# Antibody replacements at a helix-and-loop site on a putative DNA-binding protein

The target was a putative DNA-binding protein from Alphaproteobacteria, or possibly one domain of it. Its site combined helical surfaces rich in arginine and lysine with a short connecting loop.

Target sequence: MPRRQPDALDRLIGRNIRQQRLKRGLSQTELADAIGIRFQQLQKYEKAKNRITASRLYLIARRLDVPFEVMFEG

Starting antibody Fv: VH: EVQLVQSGAEVKKPGESLKISCKGSGYTFTSYLMHWVRQAPGQRLEWMGSIETNDGEAAYNQKFKDRFVFSLDTSVSTAYLQISSLKAEDTAVYYCARNRDQSYDYWGQGTTVTVSS VL: DIQMTQSPSSVSASVGDRVTITCSASQGFNNYFNWYQQKPGKAPKLLIYHDDKLQSGVPSRFSGSGSGTDFTLTISSLQPEDFATYYCQYVYQGRYTFGGGTKLEIK

This is the structural model for those sequences.
């Protein structure tokens, strides 16, 4: 069964995750550890290699102390 | 135990280029951002930018988005700062610093760069 | 751009004195102040991080305090090894801005 592929919105979200993470001065490893995932998974979200679930995106936004809608801006 | 060791002092002429190395040891190199900081003679410390050690993507202070390039070789736990088309105003001490949660807990010893005719 | 005002630019003091150094940022919310000590010819050394937290291995005579955009480094009783230049660092939205420095000299 083929999986749905990342699209333009997934790429936008990935860029926003990376920008907001860097504004908080966190490495991929530091953020990934803080939300209980492997840094390789976070890297895939940032590069839009994998689609991210809404619940995981919420955890990231909360950890970075930004409104959820920030992840869709741009 | 954690150490950042930088390459030695450089004396250059305007128009030349150079590459400073910063080797990390005593910790997992890819766990922390690496930052670069400049200090011109008698001047304050000045943030140049950072690099994500997991993937080599850099973020630059707008002032340093031209002629300054950050890079990595993670196989030897080393970050690099390359400066091209050197100018007299590039004379400074250049530091690498490990960024841990928005503070620099370890610094390299600094690399003195002198650019003169 | 964030403007940082660090004062005083220099201070002469004696061993045993209490010294206070201040930093003000021109703007900012949800930010951190850090403090570094730099001796001649050496790299800076972290003293205080995240406003008021003492870095491991730093003597307890160093303390940080403040709120908003105004922060203070206090050395409660100067020791001979404390004569150095001190820099504040303001961290705001991924930008790292240093103060102009305070040179602490022996009287």
């Amino acid at each position: 069964m083929p999986r749905r592929q990342p699209d333009a919105l997934d790429r936008l979200i990935g860029r926003n995750i990376r920008q907001q993470r860097l504004k908080r001065g966190l490495s991929q490893t530091e953020l990934a550890d803080a939300i209980g995932i492997r840094f390789q998974q976070l890297q895939k979200y940032e590069k839009a290699k994998n689609r991210i679930t809404a619940s995981r995106l919420y955890l990231i936004a909360r950890r970075l102390d930004v409104p959820f809608e920030v992840m869709f801006e741009g | 135990e954690v150490q950042l060791v930088q390459s030695g002092a450089e004396v250059k002429k305007p128009g030349e280029s150079l590459k400073i190395s910063c080797k990390g040891s005593g910790y997992t190199f890819t766990s922390y951002l690496m930052h670069w900081v400049r200090q011109a003679p008698g001047q304050r410390l000045e943030w140049m930018g950072s690099i994500e050690t997991n993937d080599g993507e850099a973020a630059y202070n707008q002032k340093f988005k031209d002629r300054f390039v950050f890079s990595l070789d993670t196989s030897v736990s080393t970050a690099y700062l390359q400066i091209s088309s050197l100018k007299a105003e590039d004379t400074a001490v250049y530091y690498c610093a490990r960024n841990r949660d928005q503070s620099y807990d370890y610094w390299g010893q600094g690399t003195t760069v002198t650019v003169s005719s | 751009d964030i403007q940082m005002t660090q004062s005083p630019s220099s201070v002469s003091a004696s061993v045993g004195d209490r010294v206070t150094i201040t930093c003000s940022a021109s703007q900012g919310f949800n930010n951190y102040f850090n403090w570094y000590q730099q001796k001649p010819g050496k790299a800076p050394k972290l003293l205080i991080y995240h406003d008021d937290k003492l870095q491991s291995g730093v003597p307890s005579r160093f303390s940080g305090s403040g709120s908003g955009t105004d922060f203070t480094l206090t050395i409660s009783s100067l020791q001979p090894e404390d004569f150095a230049t001190y820099y504040c660092q303001y961290v705001y939205q991924g930008r790292y801005t240093f103060g102009g420095g305070t040179k602490l000299e022996i009287k």

All structures and effects on binding described here came from computation rather than experiment. Numbering runs sequentially along each chain, and "the parent" means the best design at that point.

In the starting model, heavy-chain CDR-H1 lay across the target loop, Gly25 to Ser27. Acidic residues in CDR-H2 faced target Arg18, Arg21 and Lys47, while CDR-H3 and light-chain CDR-L3 reached target Arg24 and Lys23, respectively.

## Heavy-chain E52Y

The E52Y variant's predicted affinity was far lower than the parent's. Heavy-chain Glu52, in CDR-H2, had formed a salt bridge with target Arg21 and rested against Gln28, hydrogen-bonding to its backbone. Tyrosine gave no reliable binding geometry, plausibly because a neutral ring could not replace that charge pairing.

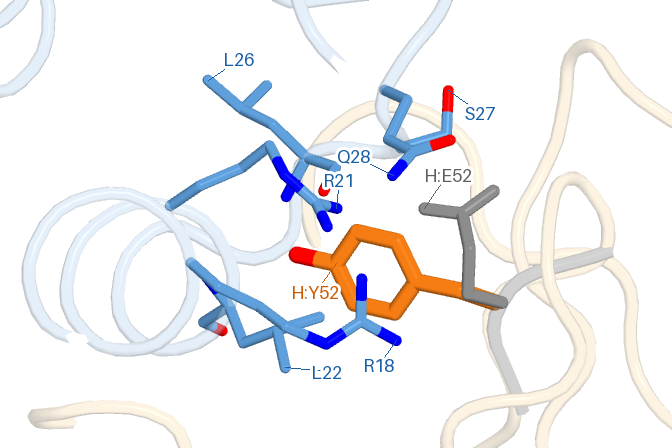
Heavy-chain E52Y is overlaid on the parent's pose, with the old side chain gray, the new one orange and target residues, including Arg21 and Gln28, blue. Here and below, any dashes link polar atoms that lie close in one sampled model; some don't hold up in repeat predictions, and the text doesn't count them.

## Heavy-chain Y32K/N54M

With Y32K/N54M, engagement of the target was predicted to be impaired. In CDR-H1, Lys32 kept the tyrosine's packing against target Glu30 and added a salt bridge. In CDR-H2, Met54 touched target Gln28 and, like Asn54, Phe39, but gave up the hydrogen bond to Thr29.

Heavy-chain Thr30 and Glu52 also lost hydrogen bonds, to target Thr29 and Gln28, although Glu52 gained a salt bridge with Arg18. The losses may have outweighed the new charge pairs, but neither replacement could be blamed alone.

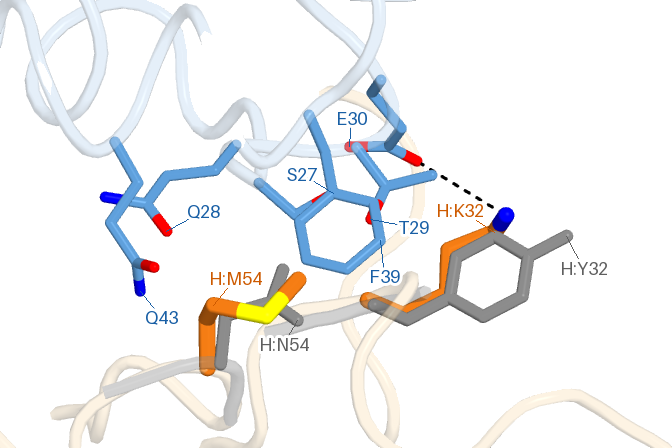
Heavy-chain Y32K/N54M is shown with target Gln28, Thr29, Glu30 and Phe39.

## Heavy-chain N54D

In the N54D variant, modelled recognition was far poorer. Asn54's contacts with target Thr29 and Phe39 gave way to an uncertain placement. Aspartate is about the size of asparagine, but its side chain cannot donate a hydrogen bond, and it may have crowded too much negative charge beside heavy-chain Glu52 and Asp55.

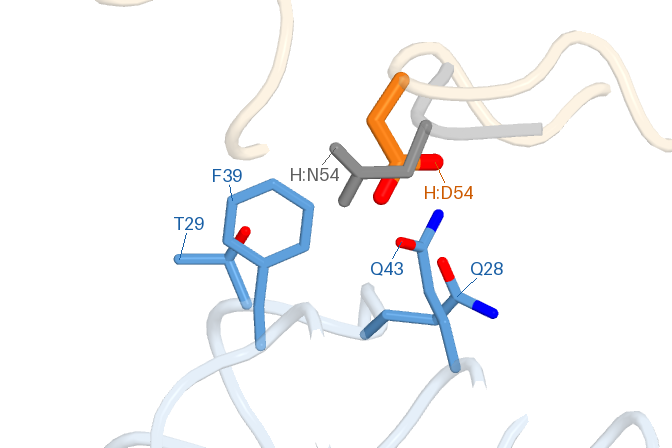
Heavy-chain N54D is shown with target Thr29 and Phe39.

## Heavy-chain E52D/Q102R

Computed affinity went sharply down with E52D/Q102R. The pair shortened the acid that reached target Arg21 and put a positive charge in CDR-H3, where Gln102 had leaned on target Arg24. No dependable complex emerged, and this variant could not separate the two effects.

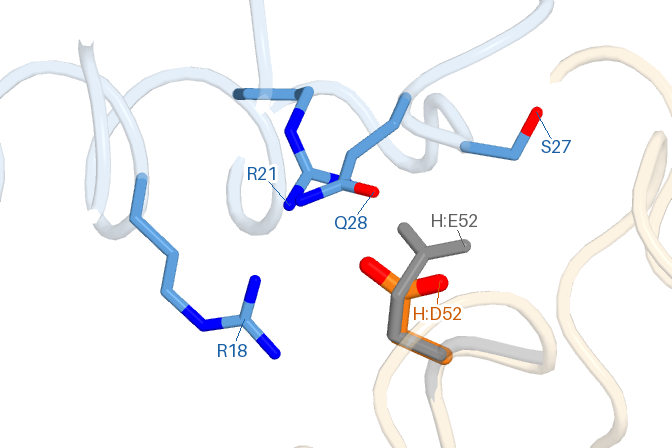
Heavy-chain E52D is overlaid on the parent's pose near target Arg18, Arg21 and Gln28.

## Heavy-chain E52N

For E52N, the expected strength of binding shrank greatly, and the antibody could not be placed with confidence. Asparagine can hydrogen-bond, but it is neutral and shorter than glutamate. Polarity alone was apparently not enough to hold target Arg21 and Gln28.

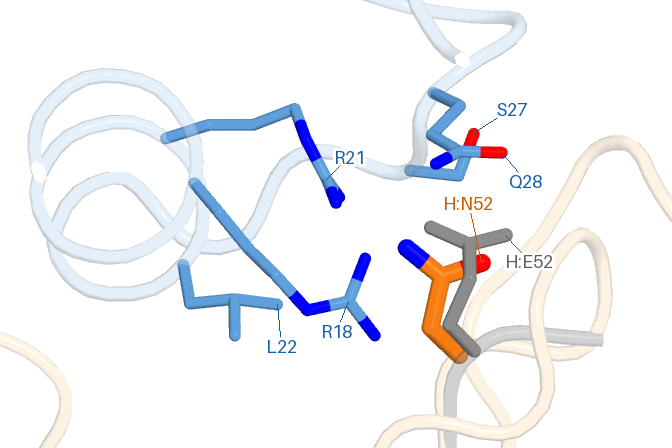
Heavy-chain E52N is overlaid on the parent's pose near target Arg21 and Gln28.

## Heavy-chain R100E/light-chain G94Y

Predicted affinity for R100E/G94Y was severely compromised. Heavy-chain Arg100, in CDR-H3, had only grazed target Glu30, while light-chain Gly94, in CDR-L3, had bonded backbone to backbone with target Lys23. The new contacts were unresolved. Repulsion from Glu30 or crowding by the tyrosine could each have contributed.

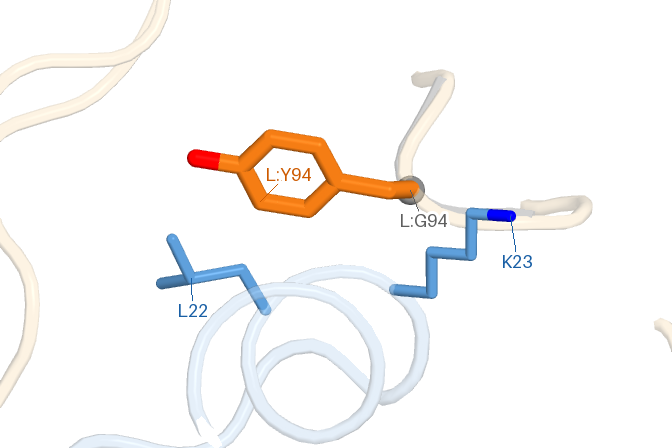
Light-chain G94Y is overlaid on the parent's pose near target Leu22 and Lys23.

## Heavy-chain E52D

On its own, E52D had far lower computed affinity than the parent. It gave no trustworthy complex, so it could have accounted for the earlier E52D/Q102R result. Aspartate keeps the charge but is one methylene shorter, suggesting that the contacts with target Arg21 and Gln28 depended on reach as well.

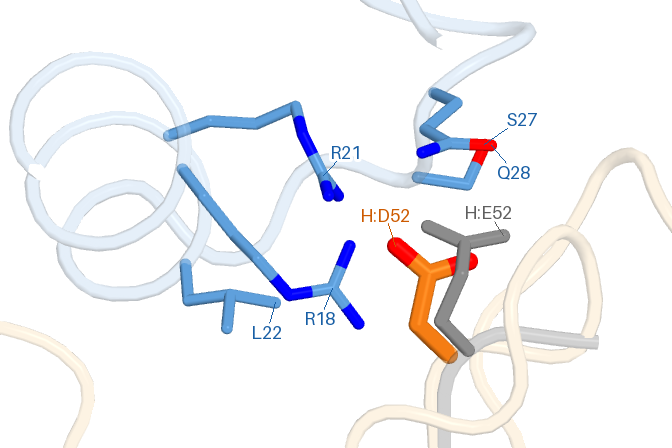
Heavy-chain E52D is overlaid on the parent's pose near target Arg21, Leu22 and Gln28.

## Heavy-chain L33T

Once the antibody took on L33T, its engagement was expected to be badly impaired. Leu33, in CDR-H1, had nestled against target Leu22, Gly25, Leu26 and Ser27. Threonine produced no convincing arrangement, probably because a short, polar side chain branched near the backbone covered this patch poorly.

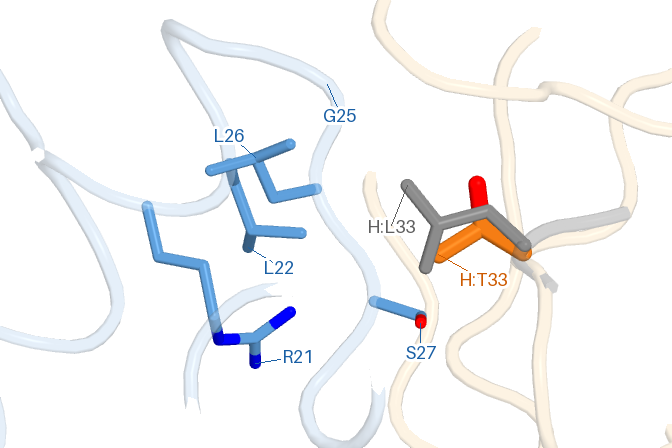
Heavy-chain L33T is shown with target Leu22, Gly25, Leu26 and Ser27.

## Heavy-chain N99T/Q102E

Predicted recognition was much poorer in the N99T/Q102E variant. In CDR-H3, Asn99 had hydrogen-bonded to the backbone of target Gly25, and Gln102 had lain against Arg24. The model gave no settled position, even with an acid offered to that arginine. Threonine may have lacked the reach for Gly25, but neither replacement was tested alone.

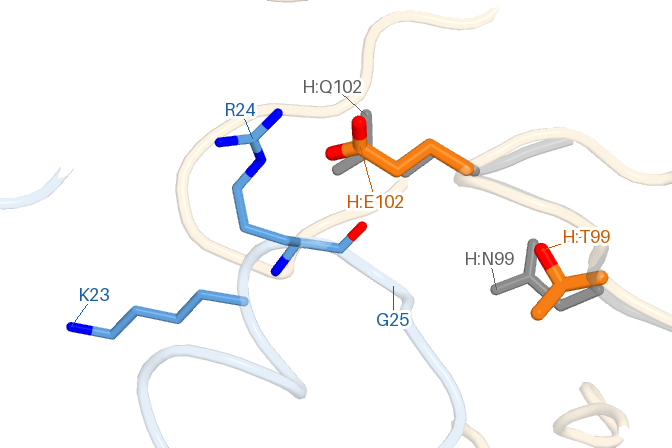
Heavy-chain N99T/Q102E is shown with target Lys23, Arg24 and Gly25.

## Heavy-chain E57L/light-chain G94A

E57L/G94A sent computed affinity steeply down. Heavy-chain Glu57, in CDR-H2, had made salt bridges with target Arg18 and Lys47, which leucine cannot form. Light-chain Ala94 might also have disturbed the backbone bond to target Lys23. Without a reliable structure or single replacements, the cause stayed open.

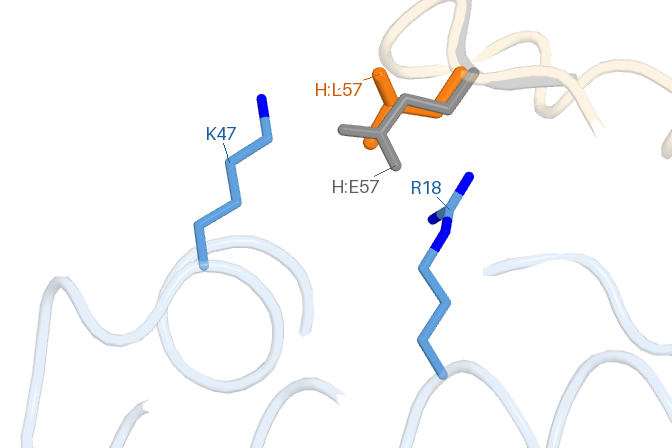
Heavy-chain E57L is shown with target Arg18 and Lys47.

## Heavy-chain N54S/D101N

With N54S/D101N, predicted binding persisted at about the parent's strength. Ser54 stayed against target Phe39 and traded the Thr29 hydrogen bond for one to Gln28 and a backbone bond to Gln43. In CDR-H3, Asn101 kept the bond to target Glu30, as suited a contact made through its backbone.

Heavy-chain Glu52 gained a salt bridge with target Arg18, while heavy-chain Leu33 lost touch with Gly25. These shifts seemed to balance, and the parent was retained.

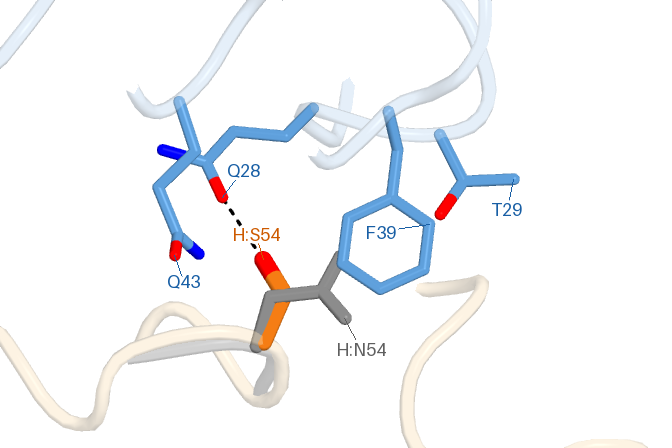
Heavy-chain N54S is shown with target Gln28, Thr29, Phe39 and Gln43.

## Heavy-chain N54F

Modelled affinity for N54F was heavily compromised. An aromatic ring might seem a natural partner for target Phe39, yet no credible complex formed. Phenylalanine could not keep the hydrogen bond to target Thr29 and was probably too bulky here.

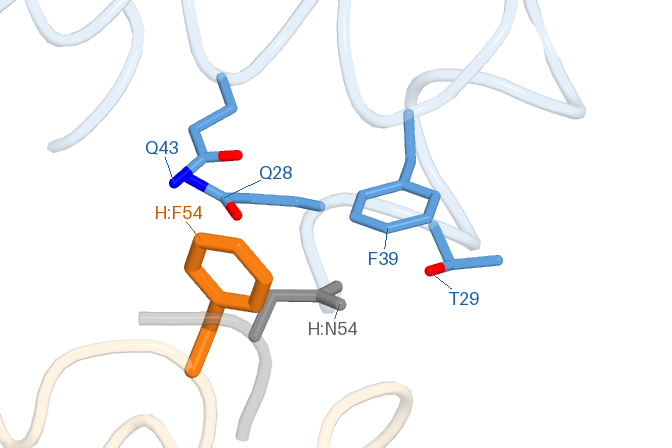
Heavy-chain N54F is shown with target Thr29, Phe39 and Gln43.

## Light-chain N30Q

The N30Q variant's predicted affinity was higher than the parent's. Asn30, in CDR-L1, had only brushed target Arg24 and Asp65, whereas Gln30 hydrogen-bonded to both the backbone and side chain of Asp65. The extra methylene likely brought the amide within range. N30Q was carried forward.

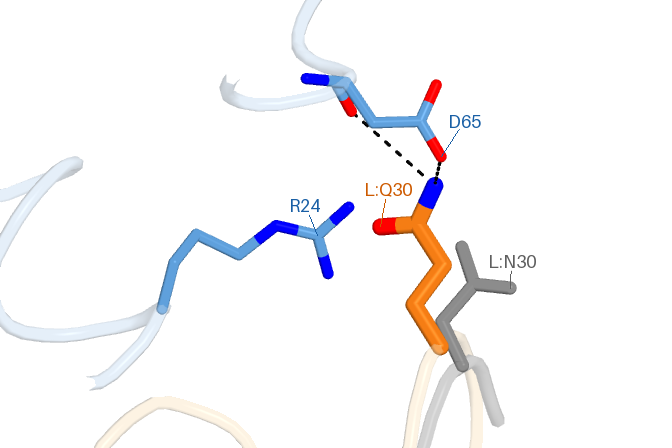
Light-chain N30Q is shown with target Arg24 and Asp65.

## Heavy-chain L33I

Adding L33I to the new parent was predicted to impair engagement. Ile33 still met target Leu26 and Ser27, but no longer Leu22 or Gly25. Hydrogen bonds from heavy-chain Asp55 to target Gln28 and from heavy-chain Gln102 to the target Arg24 backbone also disappeared. Isoleucine branches near the backbone, as threonine does, so leucine's shape seemed to matter beyond its hydrophobicity.

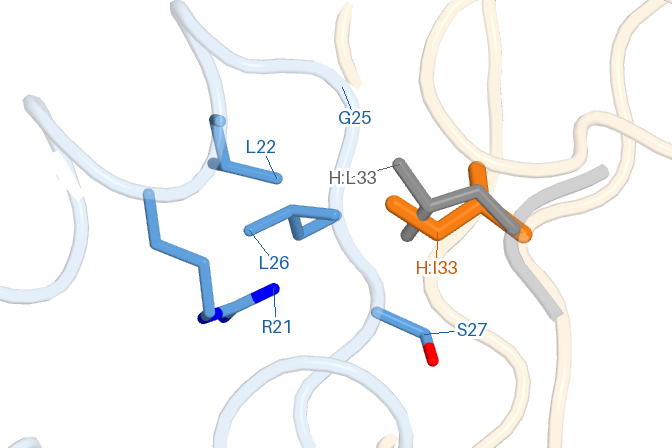
Heavy-chain L33I is shown with target Leu22, Gly25, Leu26 and Ser27.

## Heavy-chain N54Y/D101L

In the N54Y/D101L variant, computed recognition was far poorer. Asn54 had contacted target Thr29 and Phe39, while Asp101 had touched Leu26 and bonded through its backbone to Glu30. The new side chains could not be located reliably. Tyrosine echoed the bulk of N54F, though leucine may also have contributed.

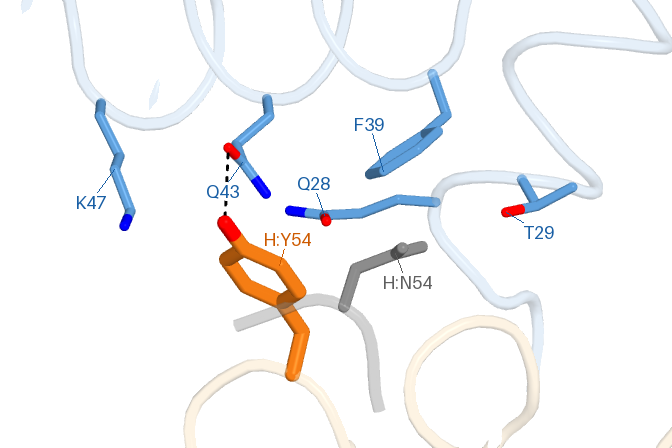
Heavy-chain N54Y is shown with target Thr29, Phe39, Gln43 and Lys47.

## Heavy-chain E52D/N54E

Expected affinity fell sharply with E52D/N54E. No well-defined interface replaced the contacts of Glu52 with target Arg21 and Gln28, or of Asn54 with Thr29 and Phe39. E52D had already fared badly alone, and a glutamate nearby did not rescue it.

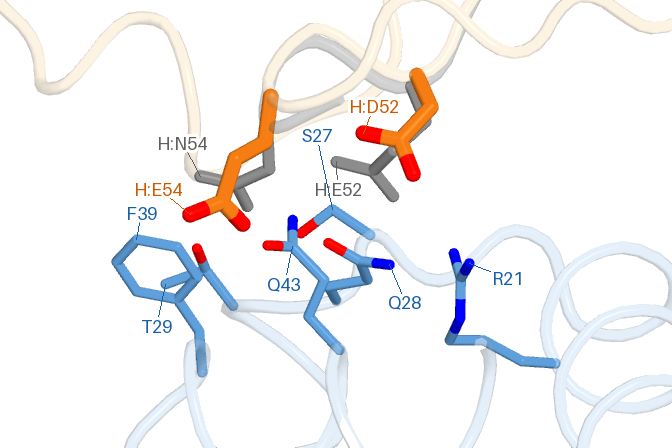
Heavy-chain E52D/N54E is overlaid on the parent's pose near target Arg21, Gln28, Thr29 and Phe39.

## Heavy-chain Q102R

For Q102R alone, the predicted strength of binding grew. Like glutamine, Arg102 lay against target Arg24 and hydrogen-bonded to its backbone, but it now brought like charges together. Heavy-chain Ser31 lost its packing against target Thr29, and heavy-chain Asp101 lost its contacts with Leu26 and Glu30.

The contacts did not explain the gain. Q102R joined light-chain N30Q in the parent, a reminder that an unsuccessful pair, here E52D/Q102R, can contain a useful replacement.

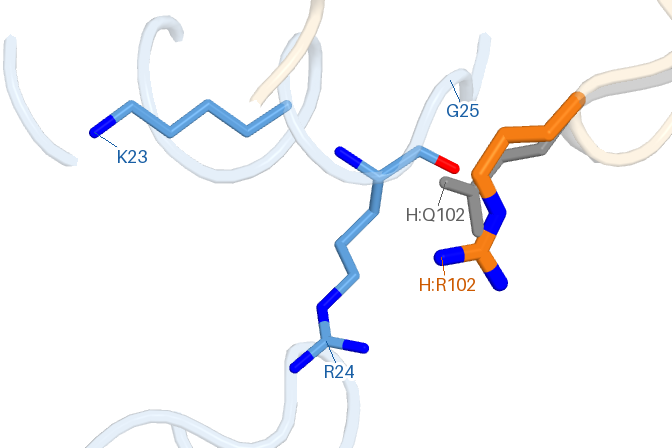
Heavy-chain Q102R is shown with target Lys23, Arg24 and Gly25.

## Heavy-chain N54G/light-chain Y32R

Computed affinity for N54G/Y32R was improved. Heavy-chain Gly54 exchanged the contacts with target Thr29 and Phe39 for a backbone hydrogen bond to Gln43. In CDR-L1, light-chain Tyr32 had skimmed target Arg24, and Arg32 made no lasting contact. Heavy-chain Ser31 and Asp101 recovered the contacts lost with Q102R.

Glycine may have let CDR-H2 settle more comfortably, but the two replacements were not tested separately. Both were kept.

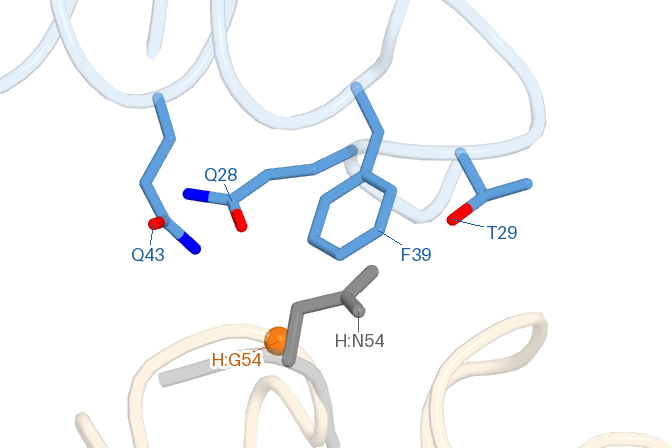
Heavy-chain N54G is shown with target Gln28, Thr29, Phe39 and Gln43.

## The resulting design

The best design combined heavy-chain N54G/Q102R with light-chain N30Q/Y32R. It was predicted to bind far better than the starting antibody, through a confidently modelled interface.

Final sequence: VH: EVQLVQSGAEVKKPGESLKISCKGSGYTFTSYLMHWVRQAPGQRLEWMGSIETGDGEAAYNQKFKDRFVFSLDTSVSTAYLQISSLKAEDTAVYYCARNRDRSYDYWGQGTTVTVSS VL: DIQMTQSPSSVSASVGDRVTITCSASQGFQNRFNWYQQKPGKAPKLLIYHDDKLQSGVPSRFSGSGSGTDFTLTISSLQPEDFATYYCQYVYQGRYTFGGGTKLEIK

In this model, heavy-chain Asp101 also formed a salt bridge with target Arg24, and light-chain Gln93 hydrogen-bonded to target Lys23. The earlier hydrogen bonds of light-chain Gln30 and heavy-chain Arg102 were no longer evident, leaving their importance uncertain.

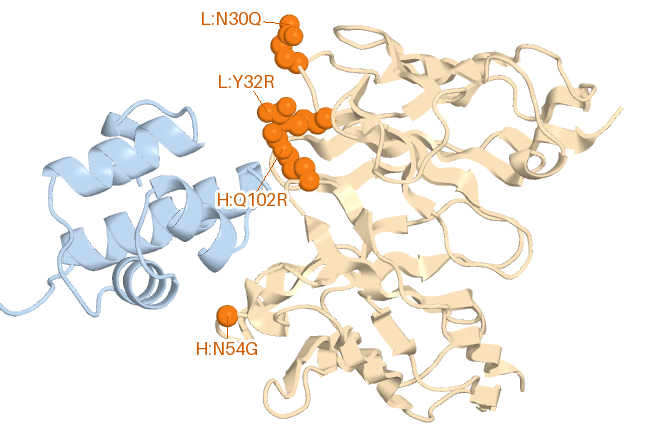
The final complex is shown with the target pale blue, the antibody pale orange and side chains that differ from the start as orange spheres.

## What this target wants from a binder

The predictions favored an acidic CDR-H2 facing target Arg18, Arg21 and Lys47. Heavy-chain Glu52 appeared to need both its charge and its length, while Asp55 and Glu57 supplied further salt bridges but were never tested singly. Over the target loop, heavy-chain position 33 preferred leucine. Heavy-chain Asn99 and light-chain Gly94 held the target backbone and looked worth keeping, although they were changed only in pairs.

Around this core, the predictions favored glutamine at light-chain position 30 and arginine at heavy-chain position 102. Heavy-chain position 54 suited small, neutral residues, with glycine doing best in company with light-chain Arg32. The heavy-chain choices to avoid were shortening or neutralizing Glu52, placing threonine or isoleucine at position 33, and putting a bulky or acidic side chain at position 54.